Target, GSK3-beta interaction protein: MEVDCKPEDLSKCSYDERCVELGEVKDMRLEAEAVVNDVLFAVSDMHVSHNLSSGLDVAYINVETREGNRYCLELTEAGLKVVGHTFDKVNDGLSSQYHETVYSLLDSLSPGYREAFGNALLQRLERLKQNGQ

Starting binder: SIVREFLRRLLEAMKKGGKGLEEQIVDIVEEFEKIINKEEREEFIETLKEIEKDQPPFIKIIIEAVIKFLQ

The site is a mostly helical surface of the target. There, F117, L121, L125 and L128 form a hydrophobic strip, flanked by Y103 and the charged D107, R114, R124 and K129. The starting binder meets it with helices 2 and 4.

All structures here are modeled, so every effect on binding is a prediction, not a measurement. Each round mutates the running best, which at first is the starting binder.

## Round 1: E22I

Does E22I improve binding, or is it a liability?

Prediction: It improves binding greatly. In helix 2, the binder's E22 lies against target F117, A120 and L121 and forms a salt bridge with R124. Isoleucine gives up the salt bridge, keeps the packing and also reaches target F41. A nonpolar side chain probably suits these greasy surroundings better than a carboxylate, which is costly to remove from water. E22I is carried forward.

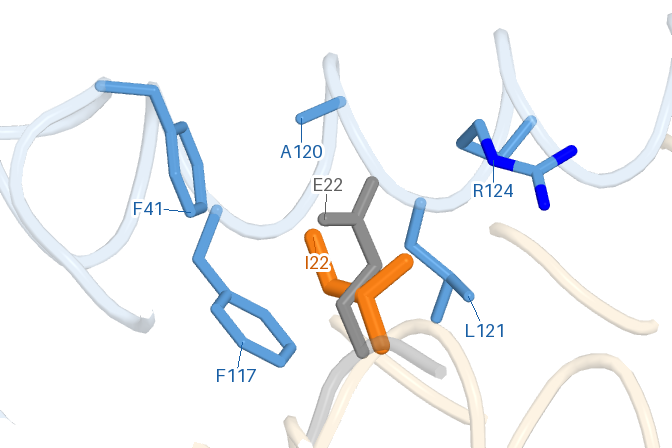
E22I with target F41, F117, A120, L121 and R124; close-ups show the old side chain in gray, the new in orange and target residues in blue. These views use one predicted model apiece and draw its polar contacts as dashes; only those that persist from model to model count as bonds in the text.

## Round 2: L21R

Consider L21R. Does it raise, lower, or preserve binding to the target?

Prediction: Lowers it sharply. Arginine still lies against target Y103 and F117, but the backbone hydrogen bond to Y103 disappears, and binder I25 loses touch with F117. Binder K19 gains a backbone hydrogen bond to target D38. A long, charged side chain seems a poor substitute for leucine on this aromatic patch, and L21 stays.

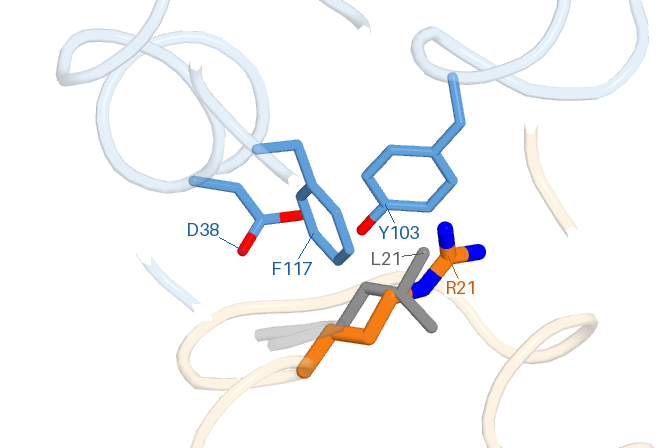
L21R with target D38, Y103 and F117.

## Round 3: E43R/F58H

Which better describes the E43R/F58H variant: a stronger binder than the running best, or a weaker one?

Prediction: Neither; it binds about equally. Binder position 43, in helix 3, has no lasting target contact either way. In helix 4, F58 rests on target Y103, D107, Y113 and F117, whereas histidine keeps only D107 and hydrogen-bonds to it. Binder G18 and G20 add backbone hydrogen bonds to target Y103 and D38, respectively. Polar gains may offset lost packing. Neither mutation is kept.

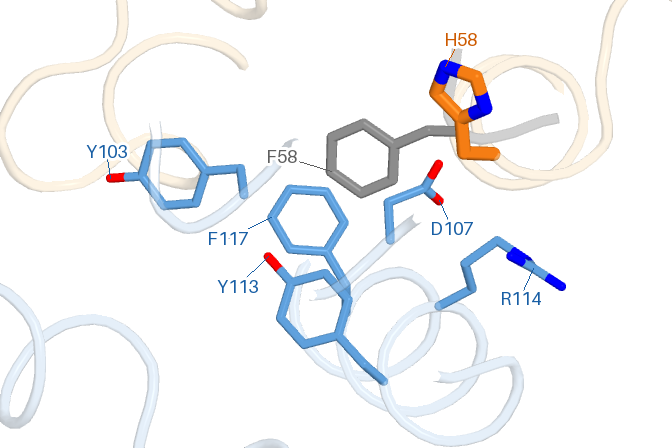
F58H with target Y103, D107, Y113, R114 and F117.

## Round 4: F58Y

If the binder carried F58Y, would its binding get stronger?

Prediction: No, it would stay about the same. Tyrosine touches only target D107, giving up phenylalanine's three aromatic partners. Those contacts apparently contribute less than their appearance suggests. The running best is unchanged.

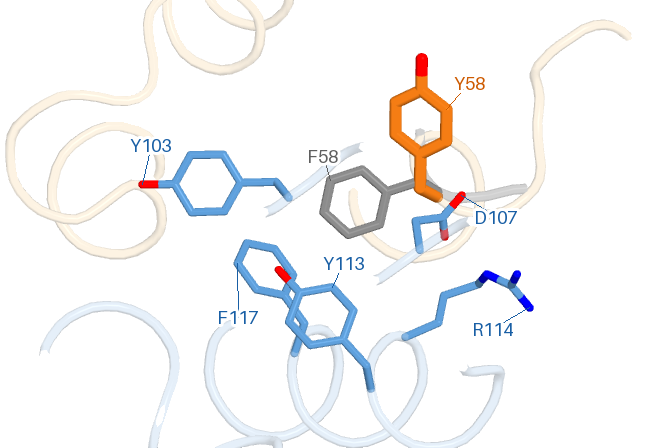
F58Y with target Y103, D107, Y113, R114 and F117.

## Round 5: I25N

Does I25N help binding, or hurt it?

Prediction: It hurts. From helix 2, binder I25 covers target F117 and L121. Asparagine retains only L121, and binder F69 also loses contact with target L128. The likely cost is a polar amide on the hydrophobic strip, with no hydrogen bond to the target in return. I25 stays.

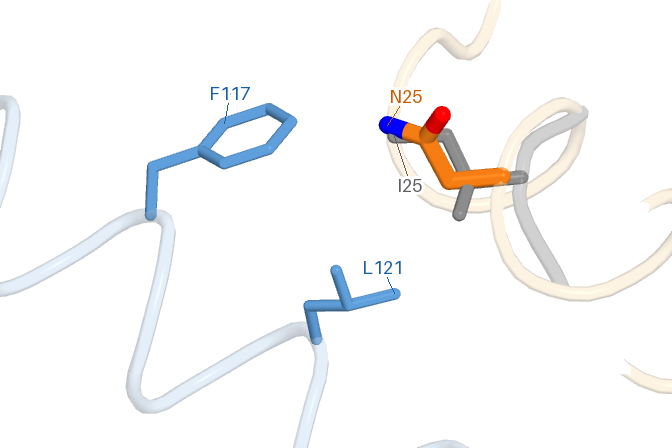
I25N with target F117 and L121.

## Round 6: L21I/F58N

Consider L21I/F58N. Does the pair raise, lower, or preserve binding?

Prediction: Preserves it. Isoleucine reproduces leucine's packing on target Y103 and F117, along with the backbone hydrogen bond to Y103. N58 touches only target D107. The result fits a conservative swap at binder position 21 and a tolerant position 58, though the two effects cannot be separated. Neither is adopted.

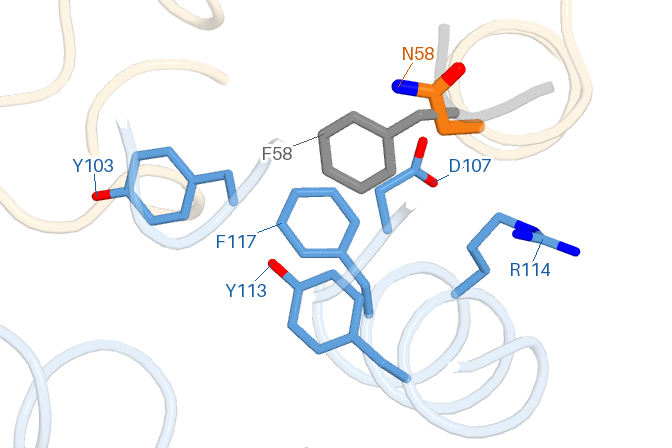
F58N with target Y103, D107, Y113, R114 and F117.

## Round 7: V66I

Is the V66I variant a stronger binder than the running best, or a weaker one?

Prediction: Neither; the two are comparable. At this helix 4 position, valine and isoleucine both merely graze target L125, so the extra carbon finds little to cover. V66 stays.

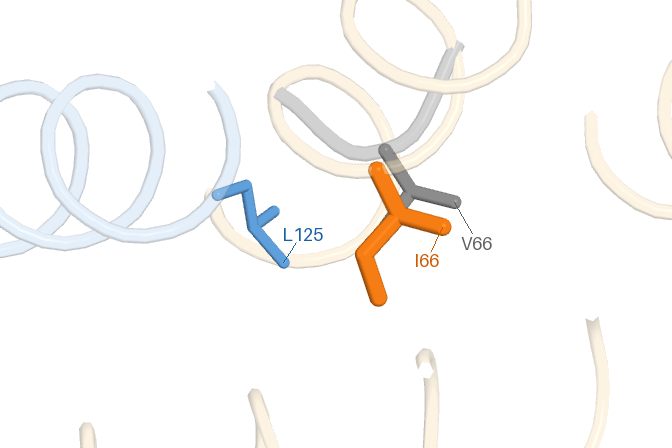
V66I with target L125.

## Round 8: P57D/F69H

If the binder carried P57D/F69H, would it hold the target more tightly?

Prediction: No, binding would be largely unchanged. At opposite ends of helix 4, D57 replaces proline's packing on target R114 with a salt bridge, while H69 keeps phenylalanine's contacts with target L125, L128 and K129 and hydrogen-bonds to the L125 backbone. The new polar bonds may only repay the cost of shedding water. The pair is set aside.

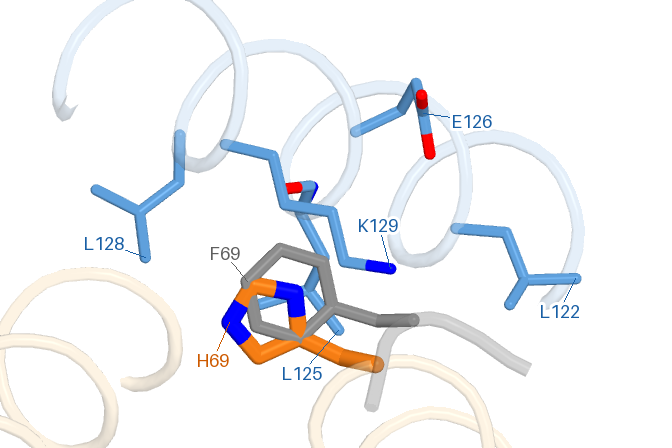
F69H with target L122, L125, E126, L128 and K129.

## Round 9: V26F

Does V26F improve binding, or is it a liability?

Prediction: Neither; it's neutral. Valine in helix 2 already meets target R124, L125 and L128, and phenylalanine meets the same residues. There seems to be room for a ring but no reward for it. V26 stays.

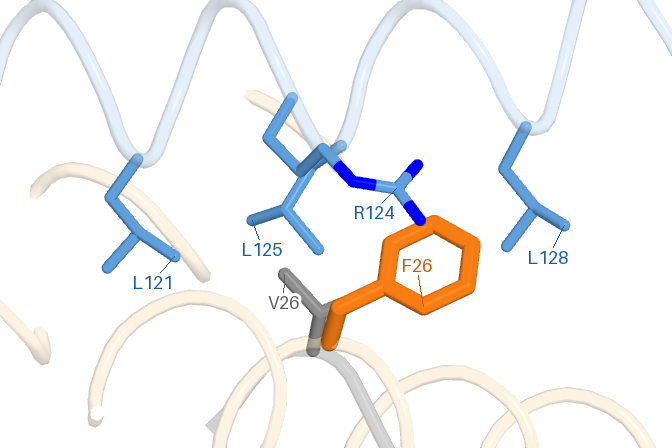
V26F with target L121, R124, L125 and L128.

## Round 10: K19H

Consider K19H. Does it raise, lower, or preserve binding?

Prediction: Raises it. In the loop before helix 2, binder K19 only brushes target Y103. Histidine settles against target A34, and neighboring binder G20 gains a backbone hydrogen bond to target D38. The compact ring may seat the loop better than a flexible lysine does. K19H joins E22I in the running best.

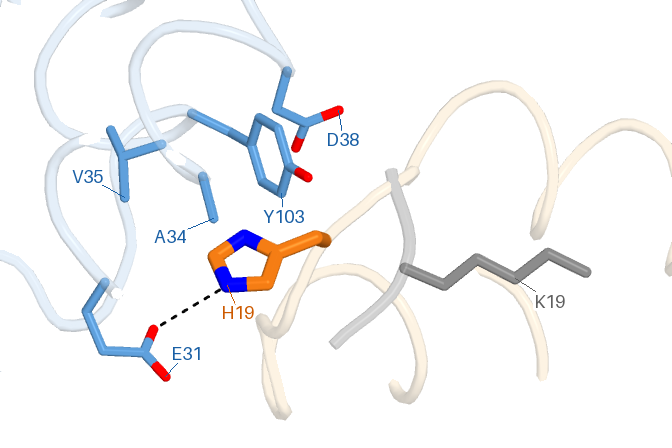
K19H with target E31, A34, V35, D38 and Y103.

## Round 11: L21Y

Which better describes the L21Y variant: a stronger binder than the running best, or a weaker one?

Prediction: A weaker one. Tyrosine still contacts target Y103 and F117, but its backbone hydrogen bond goes to target D38 instead of Y103. Binder M14 gains contact with Y103. Like arginine, tyrosine may be too large or polar to sit as leucine and isoleucine do. L21 stays.

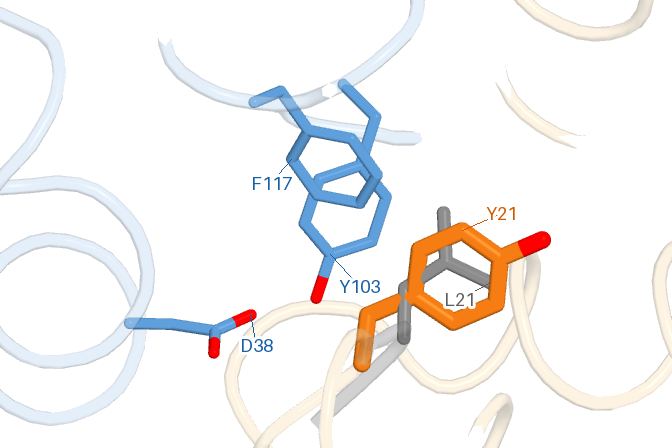
L21Y with target D38, Y103 and F117.

## Round 12: I61Y

If the binder carried I61Y, would its binding get stronger?

Prediction: No, it would weaken. Binder I61, in helix 4, leans on target R114. Tyrosine keeps that contact and adds target E115, while binder F58 also reaches R114. These added contacts do not explain the loss, although the large ring may fit awkwardly. The mutation is dropped.

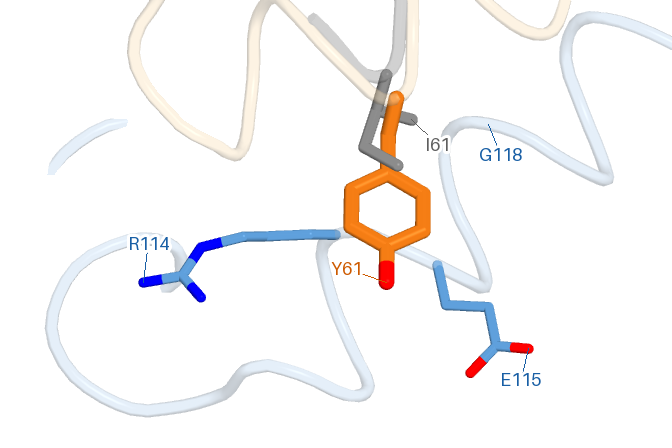
I61Y with target R114, E115 and G118.

## Round 13: K15A/E23L

Does K15A/E23L improve binding, or set it back?

Prediction: Neither; it's neutral. Binder K15, in helix 1, scarcely reaches target E100 and T101, and alanine makes no lasting contact. In helix 2, L23 still lies against target R124 but lacks glutamate's salt bridge, which therefore looks dispensable. Neither mutation is kept.

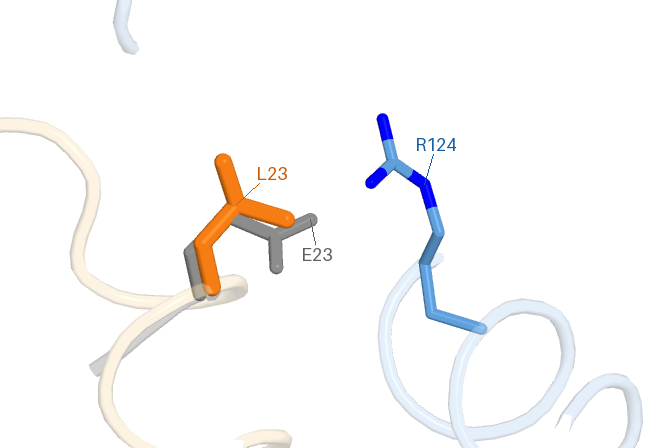
E23L with target R124.

## Round 14: F69L

Consider F69L. Does it raise, lower, or preserve binding?

Prediction: Lowers it. Leucine keeps the packing on target L125 and K129 and the backbone hydrogen bond to K129, so the contacts offer no clear explanation. Since histidine is tolerated here alongside P57D, a flat ring may matter more than hydrophobicity alone. F69 stays.

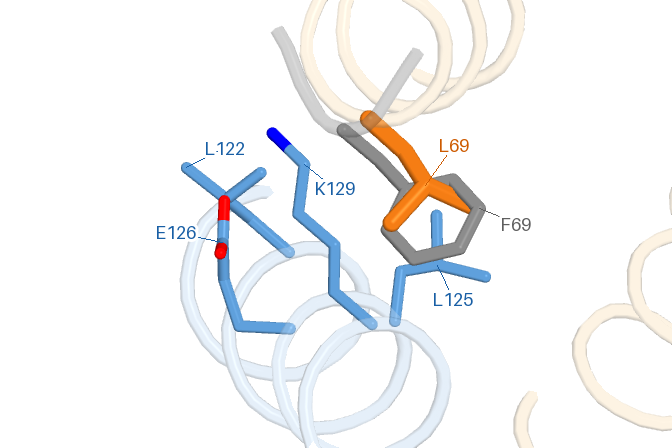
F69L with target L122, L125, E126 and K129.

## Round 15: I22W/I25V

Is the I22W/I25V variant a stronger binder than the running best, or a weaker one?

Prediction: A much weaker one. The two isoleucines both cover target F117 and L121, but the variant cannot be placed reliably on the target, so its contacts are unknown. Tryptophan may crowd the space by target F41, and valine may cover too little; neither can be singled out. Both isoleucines stay.

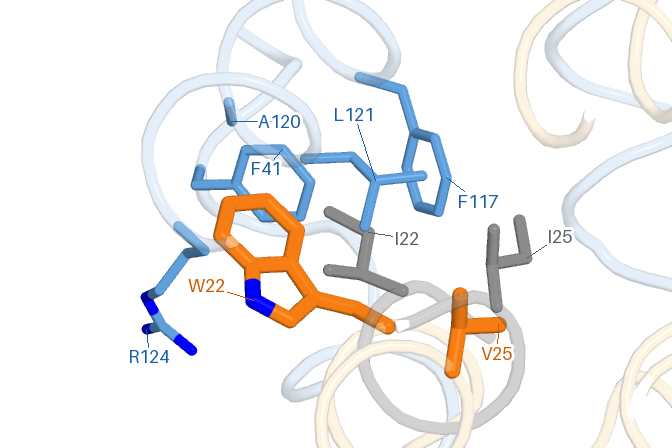
I22W/I25V with target F41, F117, A120, L121 and R124.

## Round 16: I22V/V26D

If the binder carried I22V/V26D, would its binding get stronger?

Prediction: No, it would weaken greatly. The shorter V22 loses target A120. D26 forms a salt bridge with target R124 but puts a charge against L125 and L128. Binder G18 and L21 gain backbone hydrogen bonds to target D38. Thinner packing, a charge on the hydrophobic strip, or both could outweigh these gains. The pair is dropped.

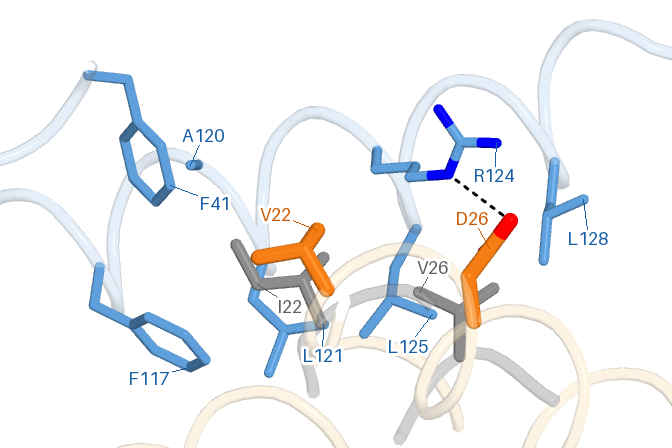
I22V/V26D with target F41, F117, A120, L121, R124, L125 and L128.

## Round 17: G18S

Does G18S improve binding, or is it a liability?

Prediction: Neither; it's neutral. Glycine and serine at this binder loop position both just skim target D38 and Y103, so the hydroxyl appears to add little. G18 stays.

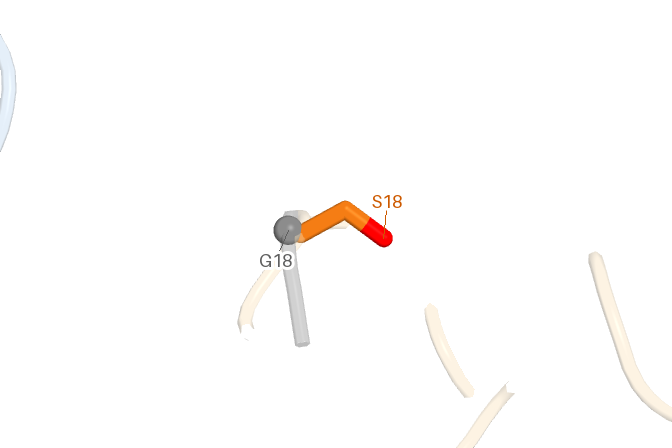
G18S, with no target residue near enough to be drawn.

## Round 18: F58H/I61H

Consider F58H/I61H. Does the pair raise, lower, or preserve binding?

Prediction: Raises it. Binder position 58 keeps target D107 and trades Y113 and F117 for Y103 and S104. H61 retains target R114 and adds a hydrogen bond to D107. Elsewhere, binder H19 hydrogen-bonds to target D38 and F69 reaches E126, while binder I25, P57 and A65 lose target F117, R114 and L122, respectively.

Two compact polar rings plausibly suit the surface around target D107. F58H is neutral with E43R in round 3, but neither histidine is tried alone, so the credit belongs to the pair. Both are kept.

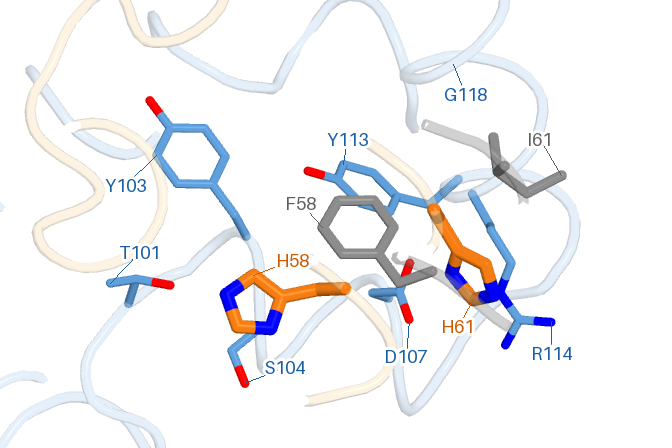
F58H/I61H with target T101, Y103, S104, D107, Y113, R114 and G118.

## The resulting design

The best design overall carries K19H/E22I/F58H/I61H. It is predicted to bind far better than the starting binder, and its interface is modeled with confidence.

Final binder: SIVREFLRRLLEAMKKGGHGLIEQIVDIVEEFEKIINKEEREEFIETLKEIEKDQPPHIKHIIEAVIKFLQ

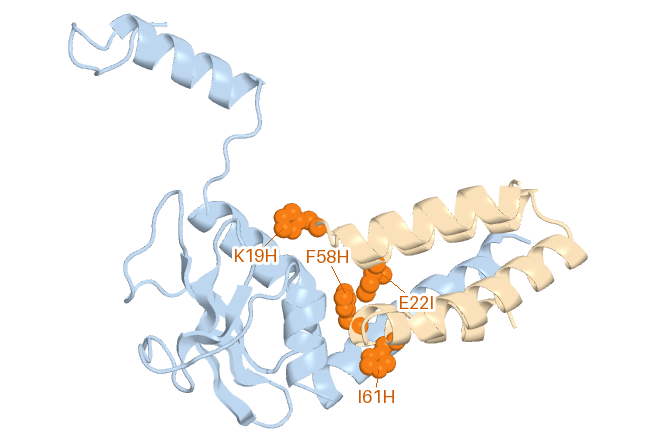
The final complex, with the target in pale blue, the binder in pale orange and the side chains that differ from the start as orange spheres.

## What this target wants

The predictions favor a hydrophobic center with polar edges. Binder positions 22, 25 and 26 carry the center, supported by V29, I62 and A65, across target F41, F117, L121 and L125. Isoleucine is favored at 22 and 25, while 26 accepts valine or phenylalanine. Position 21 prefers a medium aliphatic side chain against target Y103, and 69 seems to prefer a ring beside target L125 and K129.

At the edges, the predictions favor histidine at binder position 19, which in the final model hydrogen-bonds to target E31 and D38, and paired histidines at 58 and 61 by target D107.

They argue against glutamate at binder position 22, asparagine at 25, arginine or tyrosine at 21, tyrosine at 61, leucine at 69, and the pairs I22W/I25V and I22V/V26D. Salt bridges to target R114 or R124 show no clear predicted benefit, and are a poor reason to put a charge on the hydrophobic strip.